Minibinder design against a bacterial exonuclease domain-containing protein

The starting design was a 66-residue minibinder that laid two helices, joined by a loop, across a largely hydrophobic surface of a bacterial exonuclease domain-containing protein. All structures and binding effects described here were computed, and none has been tested by experiment.

Target sequence: MPIIIVWDTEYTTWDGAMARGWSGEGEYRELVQLAAQKLDLSSGEILDVMDIFVRPVRNPELSDCFKDLTAITQEQVDKQGLSFAEAYQQFKEFAGDTPCFSYGMDCVILQEGCVLNDMVYDLRCPFLDATVFIKNAGIDVRQYTSGTVSKAFDIDLPGHVHNAMHDVDSLTQALCALHKKLPVKVA

Starting binder: MDDDDDEDEKEKQKKLLKEKLLKKAQKEFDELQKNAGKKPTKKSVKMIKEIFDLLFEASWILETSQ

A model of the two together, with the target as the first chain:
Amino acid sequence: MPIIIVWDTEYTTWDGAMARGWSGEGEYRELVQLAAQKLDLSSGEILDVMDIFVRPVRNPELSDCFKDLTAITQEQVDKQGLSFAEAYQQFKEFAGDTPCFSYGMDCVILQEGCVLNDMVYDLRCPFLDATVFIKNAGIDVRQYTSGTVSKAFDIDLPGHVHNAMHDVDSLTQALCALHKKLPVKVA
Amino acid sequence: MDDDDDEDEKEKQKKLLKEKLLKKAQKEFDELQKNAGKKPTKKSVKMIKEIFDLLFEASWILETSQ
């Protein structure tokens, strides 16, 4: 079975942080939400899901910028958030050795989280930037985000939820559609 | 008779094959990434298929080790 994982992260940010490369005093990219789908890529069947909140430690109070962007509330993180170590271990068990696709390289957020939490980064699964495949299928990824890329394959998802699981579903649909268009027999 | 030695050798060979497949998939992915800012070709689409096939074969080895 061609099993893959599609995943996405939301992490702390502030106005202008991306342009500064998070170089402002006390600015860190701390994981706040991790969403993942494990699926059979050929059928599109979702086999397992993971959707968790994580409590940032350096910046436990979420910025208005982050909350406006993601619609994640302080209450969700305070009540439901795992520690980074717990979230990391859950993702490690969920992923195993299964290939993990994200829009960009979200594994950097896990690597940075390990540094901030005095942990050794030891994930063994392959991490692949899905935009590499999407670009090479002829789609201009500059016109999309993870949450909108399904539209490049004429797939409109219901709901305007700005969270990691919606964005995972968008990318999952795009990769399934792309995979379906690949040649079945090699000439 | 100690079947653990035979099982250890089989497990070692599966890990080596998996590592080889993943290394090959990564090498092809890196090559595809160099082309990502350029016009796509039939070769580019065929490489996507090849990378998926390598990743799935590597995952299959682990799945069948149970």

On the binder's first helix, Phe29, Leu32 and Gln33 gathered around target Val132, while Lys18 formed a salt bridge with target Asp97. In the loop, binder Ala36 and Pro40 rested against target Lys135 and Gly138. The second helix brought Ile48, Ile51 and Phe52 onto target Phe133, then ran on through Leu55 and Phe56 toward the target's N-terminus. Each round made one or more swaps in the reference, meaning the best binder so far, and was judged against it.

Round 1 tried Leu32Ser/Ala36Val, and the predicted binding verdict was much worse. Binder Leu32 had lain against target Val132, Phe133 and Asn136, and Ala36 against target Lys135. The variant could not be placed reliably on the target. Serine removes most of leucine's hydrophobic surface and valine adds bulk to the loop, so either swap could have been responsible.

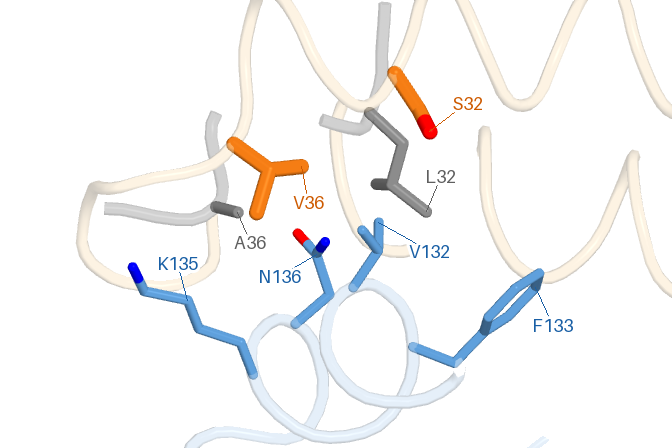
Leu32Ser/Ala36Val beside target Val132, Phe133, Lys135 and Asn136, with old side chains in gray, new ones in orange and target residues in blue. In every panel, a dashed line is a polar contact in that particular model; some don't hold up in repeat predictions, and the text doesn't count them.

In round 2, the computed effect of Leu55Ile on binding was unfavorable. Leu55, on the binder's second helix, had contacted target Pro99 and Phe101, and with isoleucine the binding mode became uncertain. The two side chains are equal in size, but isoleucine branches closer to the backbone, a shape that may have fitted poorly among this reference's other side chains.

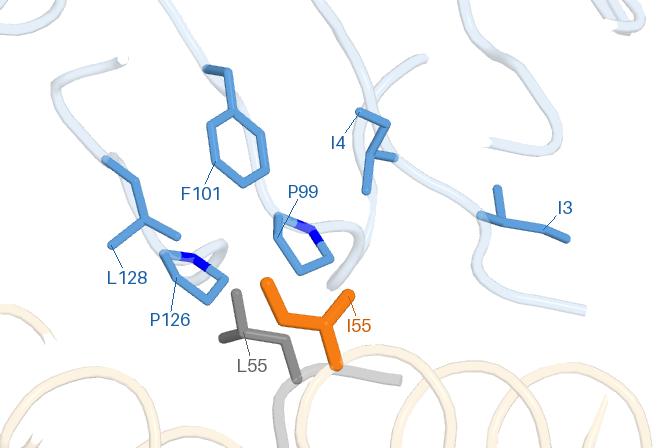
Leu55Ile with target Pro99, Phe101 and neighboring residues.

The Gln33Phe variant of round 3 was predicted to bind far less strongly. Gln33, on the binder's first helix, had leaned on target Val132, and no dependable complex emerged once it was replaced. A rigid aromatic ring may have been too bulky for a spot that a flexible, polar side chain had occupied.

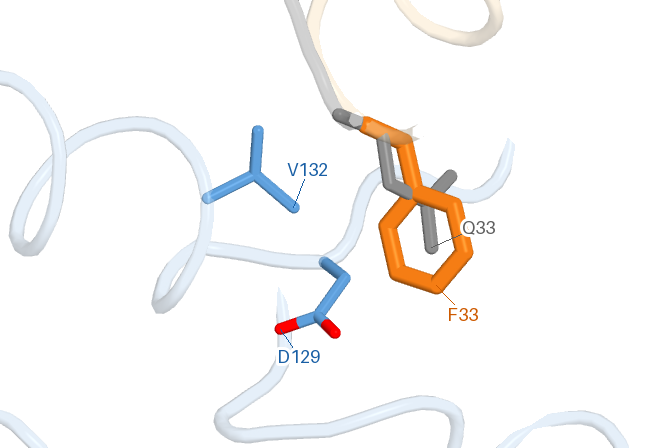
Gln33Phe with target Asp129 and Val132.

For Phe52Ser/Ser59Asn in round 4, the modeled verdict was again much worse. Binder Phe52 had sat among target Leu41, Phe101, Phe133, His179 and Leu182, whereas Ser59, farther along the same helix, had no lasting contact. The variant found no convincing placement. Losing the ring from that mostly hydrophobic pocket was the likelier cause, although the swaps were not tested separately.

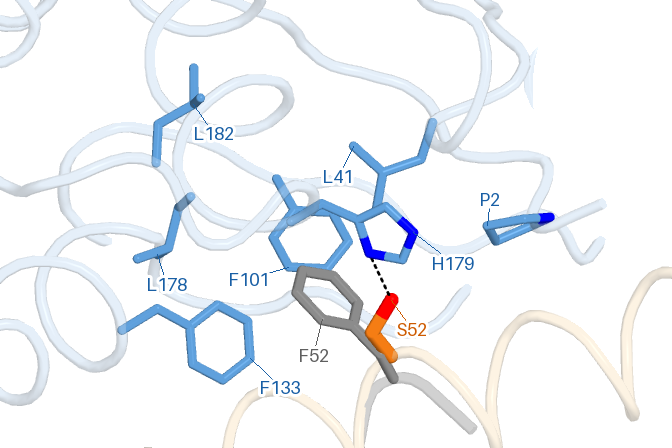
Phe52Ser among target Leu41, Phe101, Phe133, His179 and Leu182.

Round 5 introduced Leu32Phe/Phe56Val, with a strongly unfavorable predicted effect. Binder Leu32 had fitted against target Val132, Phe133 and Asn136, and Phe56 against target Pro2, Ile4 and Leu41. The new complex was too uncertain to read. The ring at 32 may have crowded the target helix, or the branched valine may have sat badly in the binder's own helix.

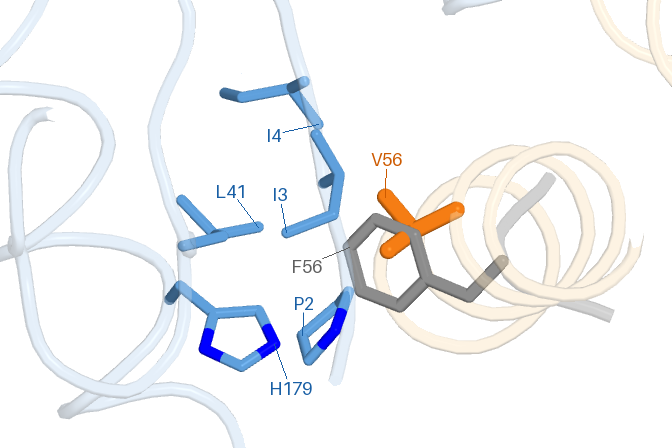
Phe56Val with target Pro2, Ile3, Ile4, Leu41 and His179.

In round 6, Pro40Val/Phe52Leu was expected to bind far less strongly. Binder Pro40 had touched target Gly138, and Phe52 had occupied the pocket between target Phe101, Phe133 and their neighbors. How the variant would sit remained unresolved. Leucine keeps hydrophobic character without the ring's broad, flat face, and replacing proline loosens a loop, so both swaps were plausible liabilities.

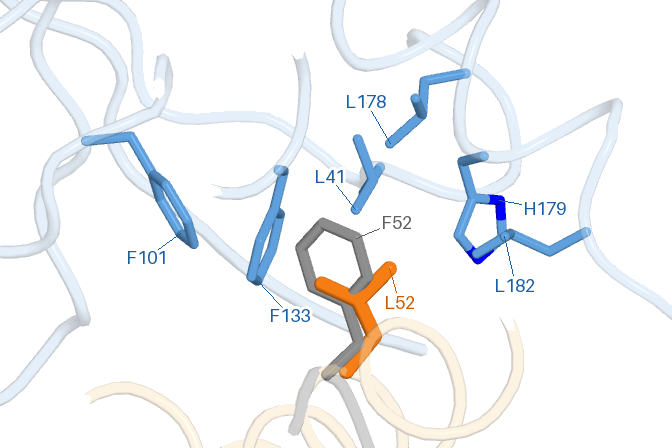
Phe52Leu among target Leu41, Phe101, Phe133, His179 and Leu182.

Round 7 tested Leu22Val, and predicted binding held about steady. On the binder's first helix, Leu22 had only grazed target Pro126, while valine made firmer contact with it. Elsewhere, binder Leu55 lost contact with target Phe101, which may have offset the gain. The starting design remained the reference.

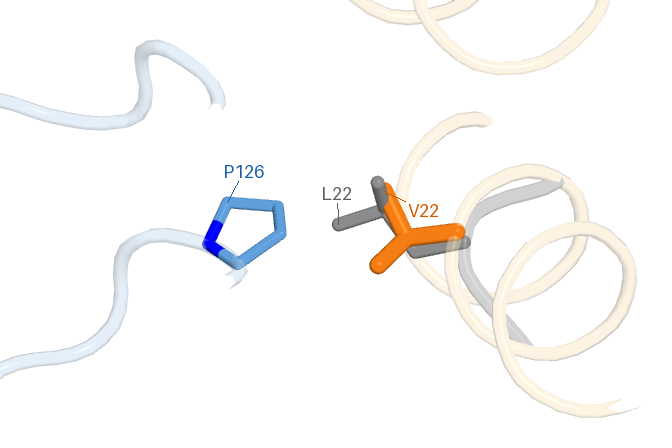
Leu22Val beside target Pro126.

The computed effect of Phe29Ile/Leu55Phe in round 8 was strongly unfavorable. Binder Phe29 had spread across target Leu128, Asp129, Val132 and Phe133, and Leu55 had met target Pro99 and Phe101. No trustworthy arrangement was found for the variant. It removed a ring from a broad contact and added one where leucine had fitted, and either could have spoiled the match between the surfaces.

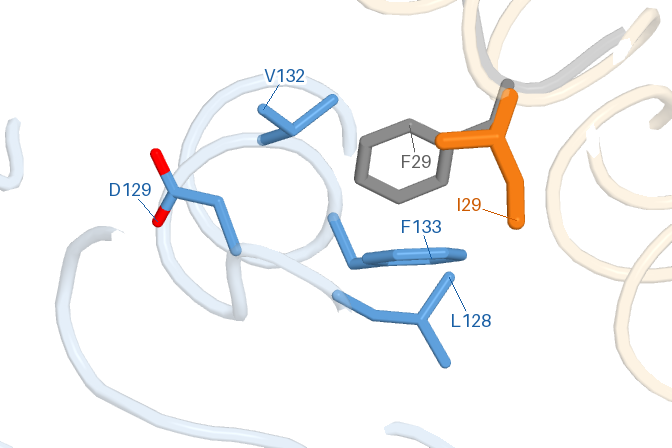
Phe29Ile with target Leu128, Asp129, Val132 and Phe133.

Round 9 made the single swap Phe56Ala, and the variant was predicted to bind more strongly. Binder Phe56 had reached target Pro2, Ile4 and Leu41, whereas alanine sat against target Met1 and Pro2. New contacts appeared elsewhere, between binder Ser59 and target Pro2 and Ile3, and between binder Leu22 and target Pro99. The large ring had perhaps propped the binder away from the target, and a small, helix-friendly residue let it settle. This variant became the reference.

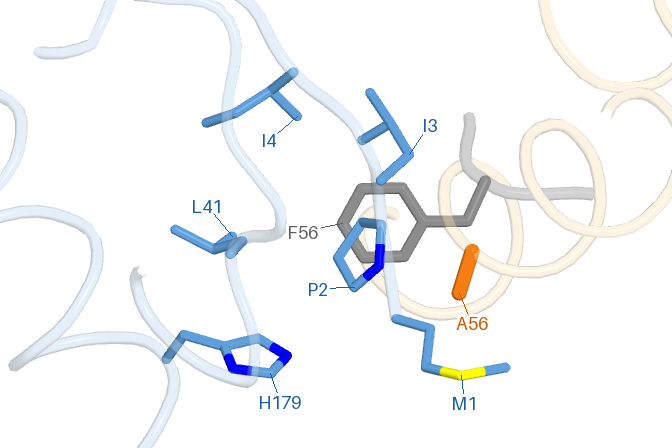
Phe56Ala with target Met1, Pro2, Ile3, Ile4 and Leu41.

With Ser59Thr in round 10, predicted binding worsened. In the new reference, binder Ser59 touched target Pro2 and Ile3 and hydrogen-bonded to the Ile3 backbone. Threonine kept both interactions with Ile3 but lost Pro2. Its extra methyl group may have been awkward in such a close approach, suggesting that a hydroxyl alone was not enough.

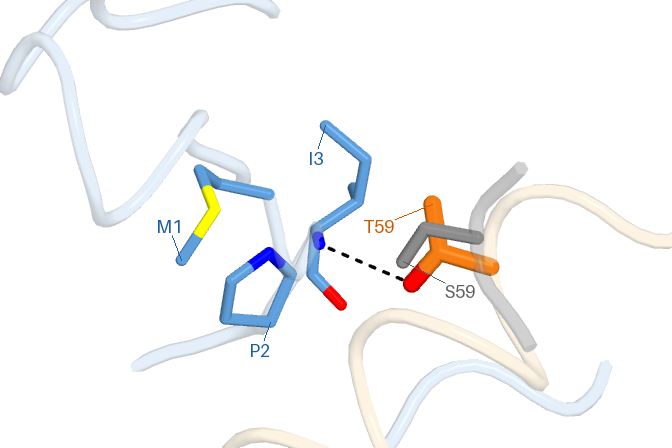
Ser59Thr with target Met1, Pro2 and Ile3.

Round 11 combined Gln26Met/Phe29Tyr on the first helix, and the modeled effect was favorable. Binder Gln26 had only brushed target Pro126, Phe127 and Leu128, while methionine settled onto Pro126 and Leu128, nonpolar partners that suit its flexible, hydrophobic chain. Tyr29 kept the ring's contacts with target Leu128, Val132 and Phe133 and added a hydrogen bond to the backbone of target Asp129. Binder Asn35 also gained a hydrogen bond to target Asn136, and binder Phe52 renewed its contact with target Phe101. The credit could not be divided between the swaps, and both were carried forward.

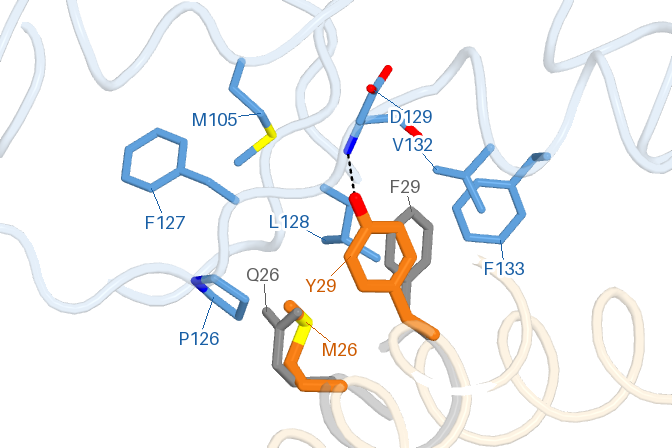
Gln26Met/Phe29Tyr with target Pro126, Leu128, Asp129, Val132 and Phe133.

The Met47Leu/Leu55Ile variant of round 12 was expected to bind more strongly, and it became the reference. Neither methionine nor leucine at binder position 47 made steady contact with the target. Ile55 retained target Pro99 and Phe101 and added Pro2, while binder Ala36 lost target Lys135. Leu55Ile alone had been unfavorable in round 2, when its neighbor was still Phe56. Ala56 may have made room for isoleucine, but the first helix had also changed, and Leu47 could have helped through the binder's own fold.

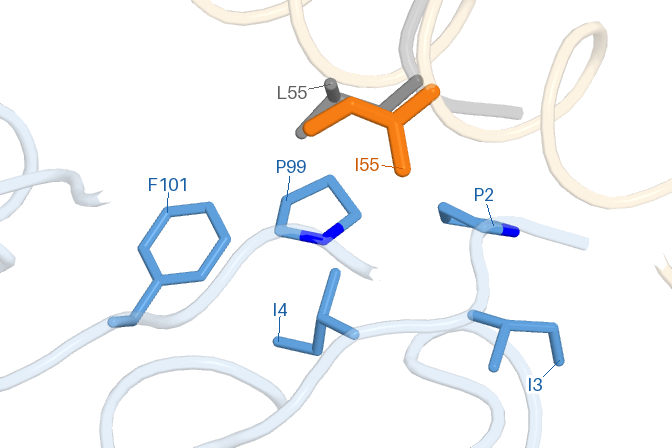
Leu55Ile with target Pro2, Ile3, Ile4, Pro99 and Phe101.

Round 13 tried Ile48Arg/Ser59Ala, and the predicted verdict was worse. Binder Ile48 had contacted target Phe133 and Leu182. Arginine kept Phe133, traded Leu182 for Leu178, and both touched and hydrogen-bonded to target Asn136. Ala59 still met target Ile3 but could not bond to its backbone. Binder Pro40, Ser44 and Phe52 also lost target Ala137, Asn136 and His179, respectively. A long, charged side chain in a hydrophobic patch and the missing hydroxyl could each have contributed.

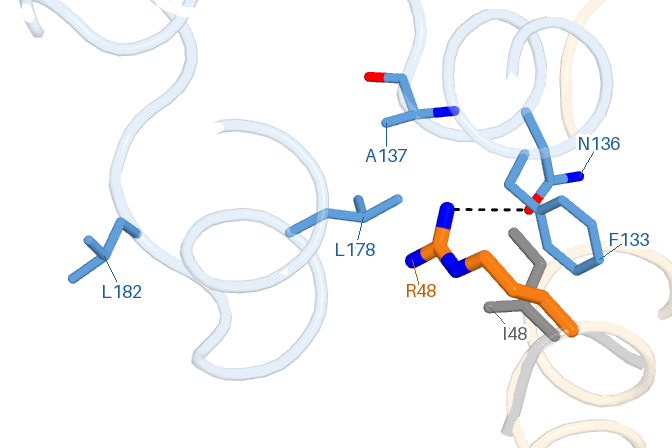
Ile48Arg with target Phe133, Asn136, Leu178 and Leu182.

In round 14, the computed effect of Val45Ile/Lys49Ala was essentially null. On the second helix, binder Val45 had skimmed target Leu182 and Pro183, and isoleucine made similarly light contact with Asn136 and Leu182. Binder Lys49 had rested on target Val186, while alanine only just reached Leu182. These contacts near the target's C-terminus seemed to matter little, and neither swap was kept.

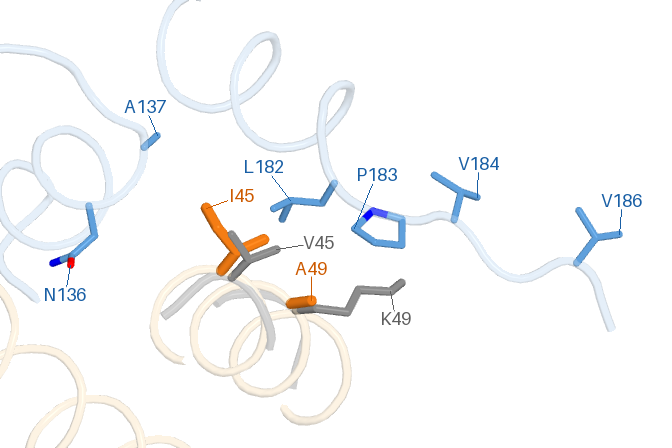
Val45Ile/Lys49Ala with target Asn136, Leu182, Pro183 and Val186.

The Glu19Arg variant of round 15 was predicted to bind about as strongly as the reference, which stayed in place. Glu19, on the binder's first helix, had no steady partner, and arginine brought a positive charge near target Arg124. Binder Glu63 gained contact with target Met1, while binder Pro40 lost target Ala137. Any repulsion was apparently mild, perhaps because both arginines could move in solvent.

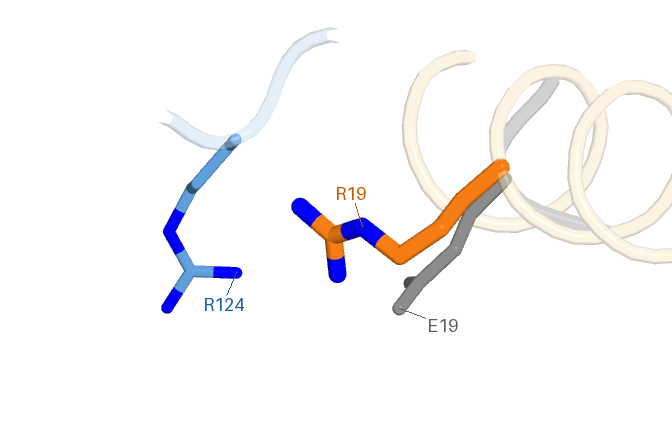
Glu19Arg near target Arg124.

For Tyr29Leu/Gln33Ile in round 16, modeled binding worsened. Binder Leu29 still touched target Leu128, Val132 and Phe133, but the hydrogen bond to the target Asp129 backbone was gone. Binder Ile33 contacted target Val132 as glutamine had. Losing tyrosine's ring and hydroxyl was a plausible explanation, although a cost from isoleucine could not be excluded.

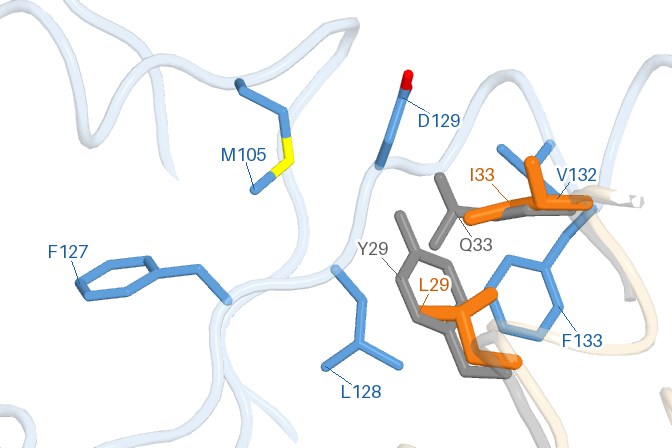
Tyr29Leu/Gln33Ile with target Leu128, Asp129, Val132 and Phe133.

Round 17 changed the loop with Lys38Glu/Lys39Met, and the predicted effect was about neutral. Binder Lys38 had made a backbone-to-backbone hydrogen bond with target Gly138, while its charge lay near the likewise positive target Arg142. Glutamate made no steady contact, and neither residue at binder position 39 engaged the target. Relief from repulsion may have balanced the lost bond, or both may have been minor. The reference was unchanged.

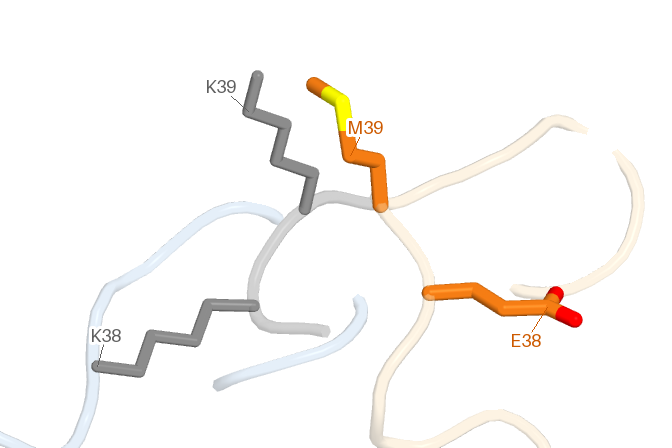
Lys38Glu/Lys39Met with the old binder laid onto the new pose and no target residue close enough to be drawn.

In round 18, Leu22Phe/Ile55Val was expected to bind less strongly. Binder Phe22 kept leucine's contacts with target Pro99 and Pro126 and added Asp97. Binder Val55 held target Pro2 and Pro99 but no longer reached Phe101, and binder Pro40 lost target Ala137. The shorter valine may have left a hydrophobic gap, though the ring at 22, beside a charged aspartate, could also have been at fault.

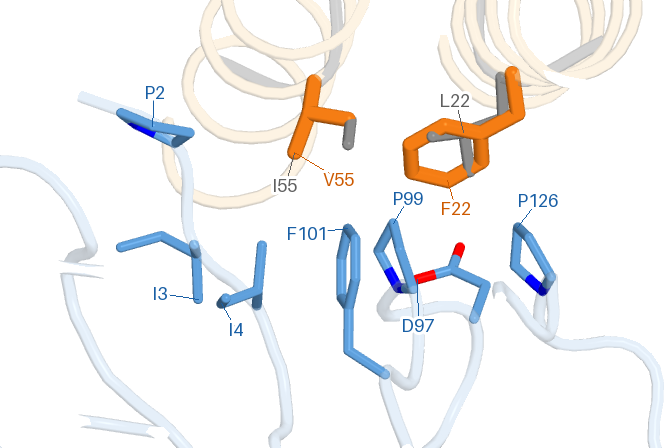
Leu22Phe/Ile55Val with target Pro2, Asp97, Pro99, Phe101 and Pro126.

The best design overall was the reference from round 12, carrying Gln26Met/Phe29Tyr/Met47Leu/Leu55Ile/Phe56Ala. Its interface was modeled with confidence, and its predicted binding was far better than that of the starting design.

Final binder: MDDDDDEDEKEKQKKLLKEKLLKKAMKEYDELQKNAGKKPTKKSVKLIKEIFDLIAEASWILETSQ

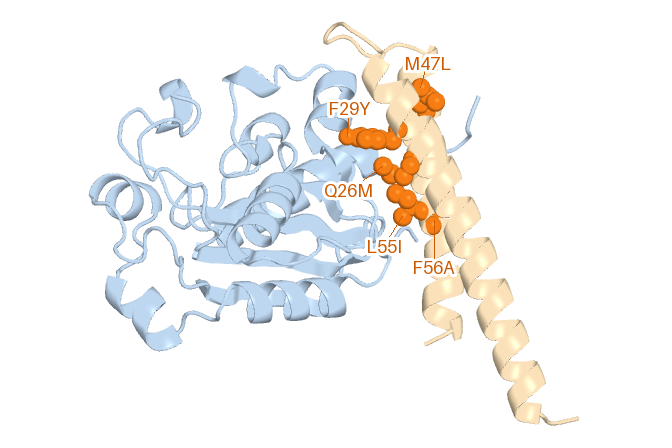
The whole final complex, with the target in pale blue, the binder in pale orange and the side chains that differ from the start as orange spheres.

The predictions favored a binder that covered the hydrophobic surface around target Phe133 and Phe101. That meant phenylalanine at binder position 52, leucine at 32 and isoleucine at 48 and 51, although 51 was never varied and the others changed only in pairs. Along the first helix, they favored methionine at 26 over target Pro126 and Leu128, together with tyrosine at 29 bonding to the target Asp129 backbone. Near the target's N-terminus, the preferred set was a side chain at binder position 55 long enough to reach target Phe101, a small alanine at 56, and serine at 59 bonding to the target Ile3 backbone. Isoleucine at 55 succeeded only in a design that also had Ala56 and Leu47.

The same predictions argued against phenylalanine at binder positions 33 and 56 and threonine at 59. With less certainty, because the swaps came in pairs, they also discouraged removing the rings at 29 and 52, putting serine or phenylalanine at 32, introducing a charge at 48, or shortening 55. The swaps tried at binder positions 19, 38, 39, 45 and 49 made little predicted difference.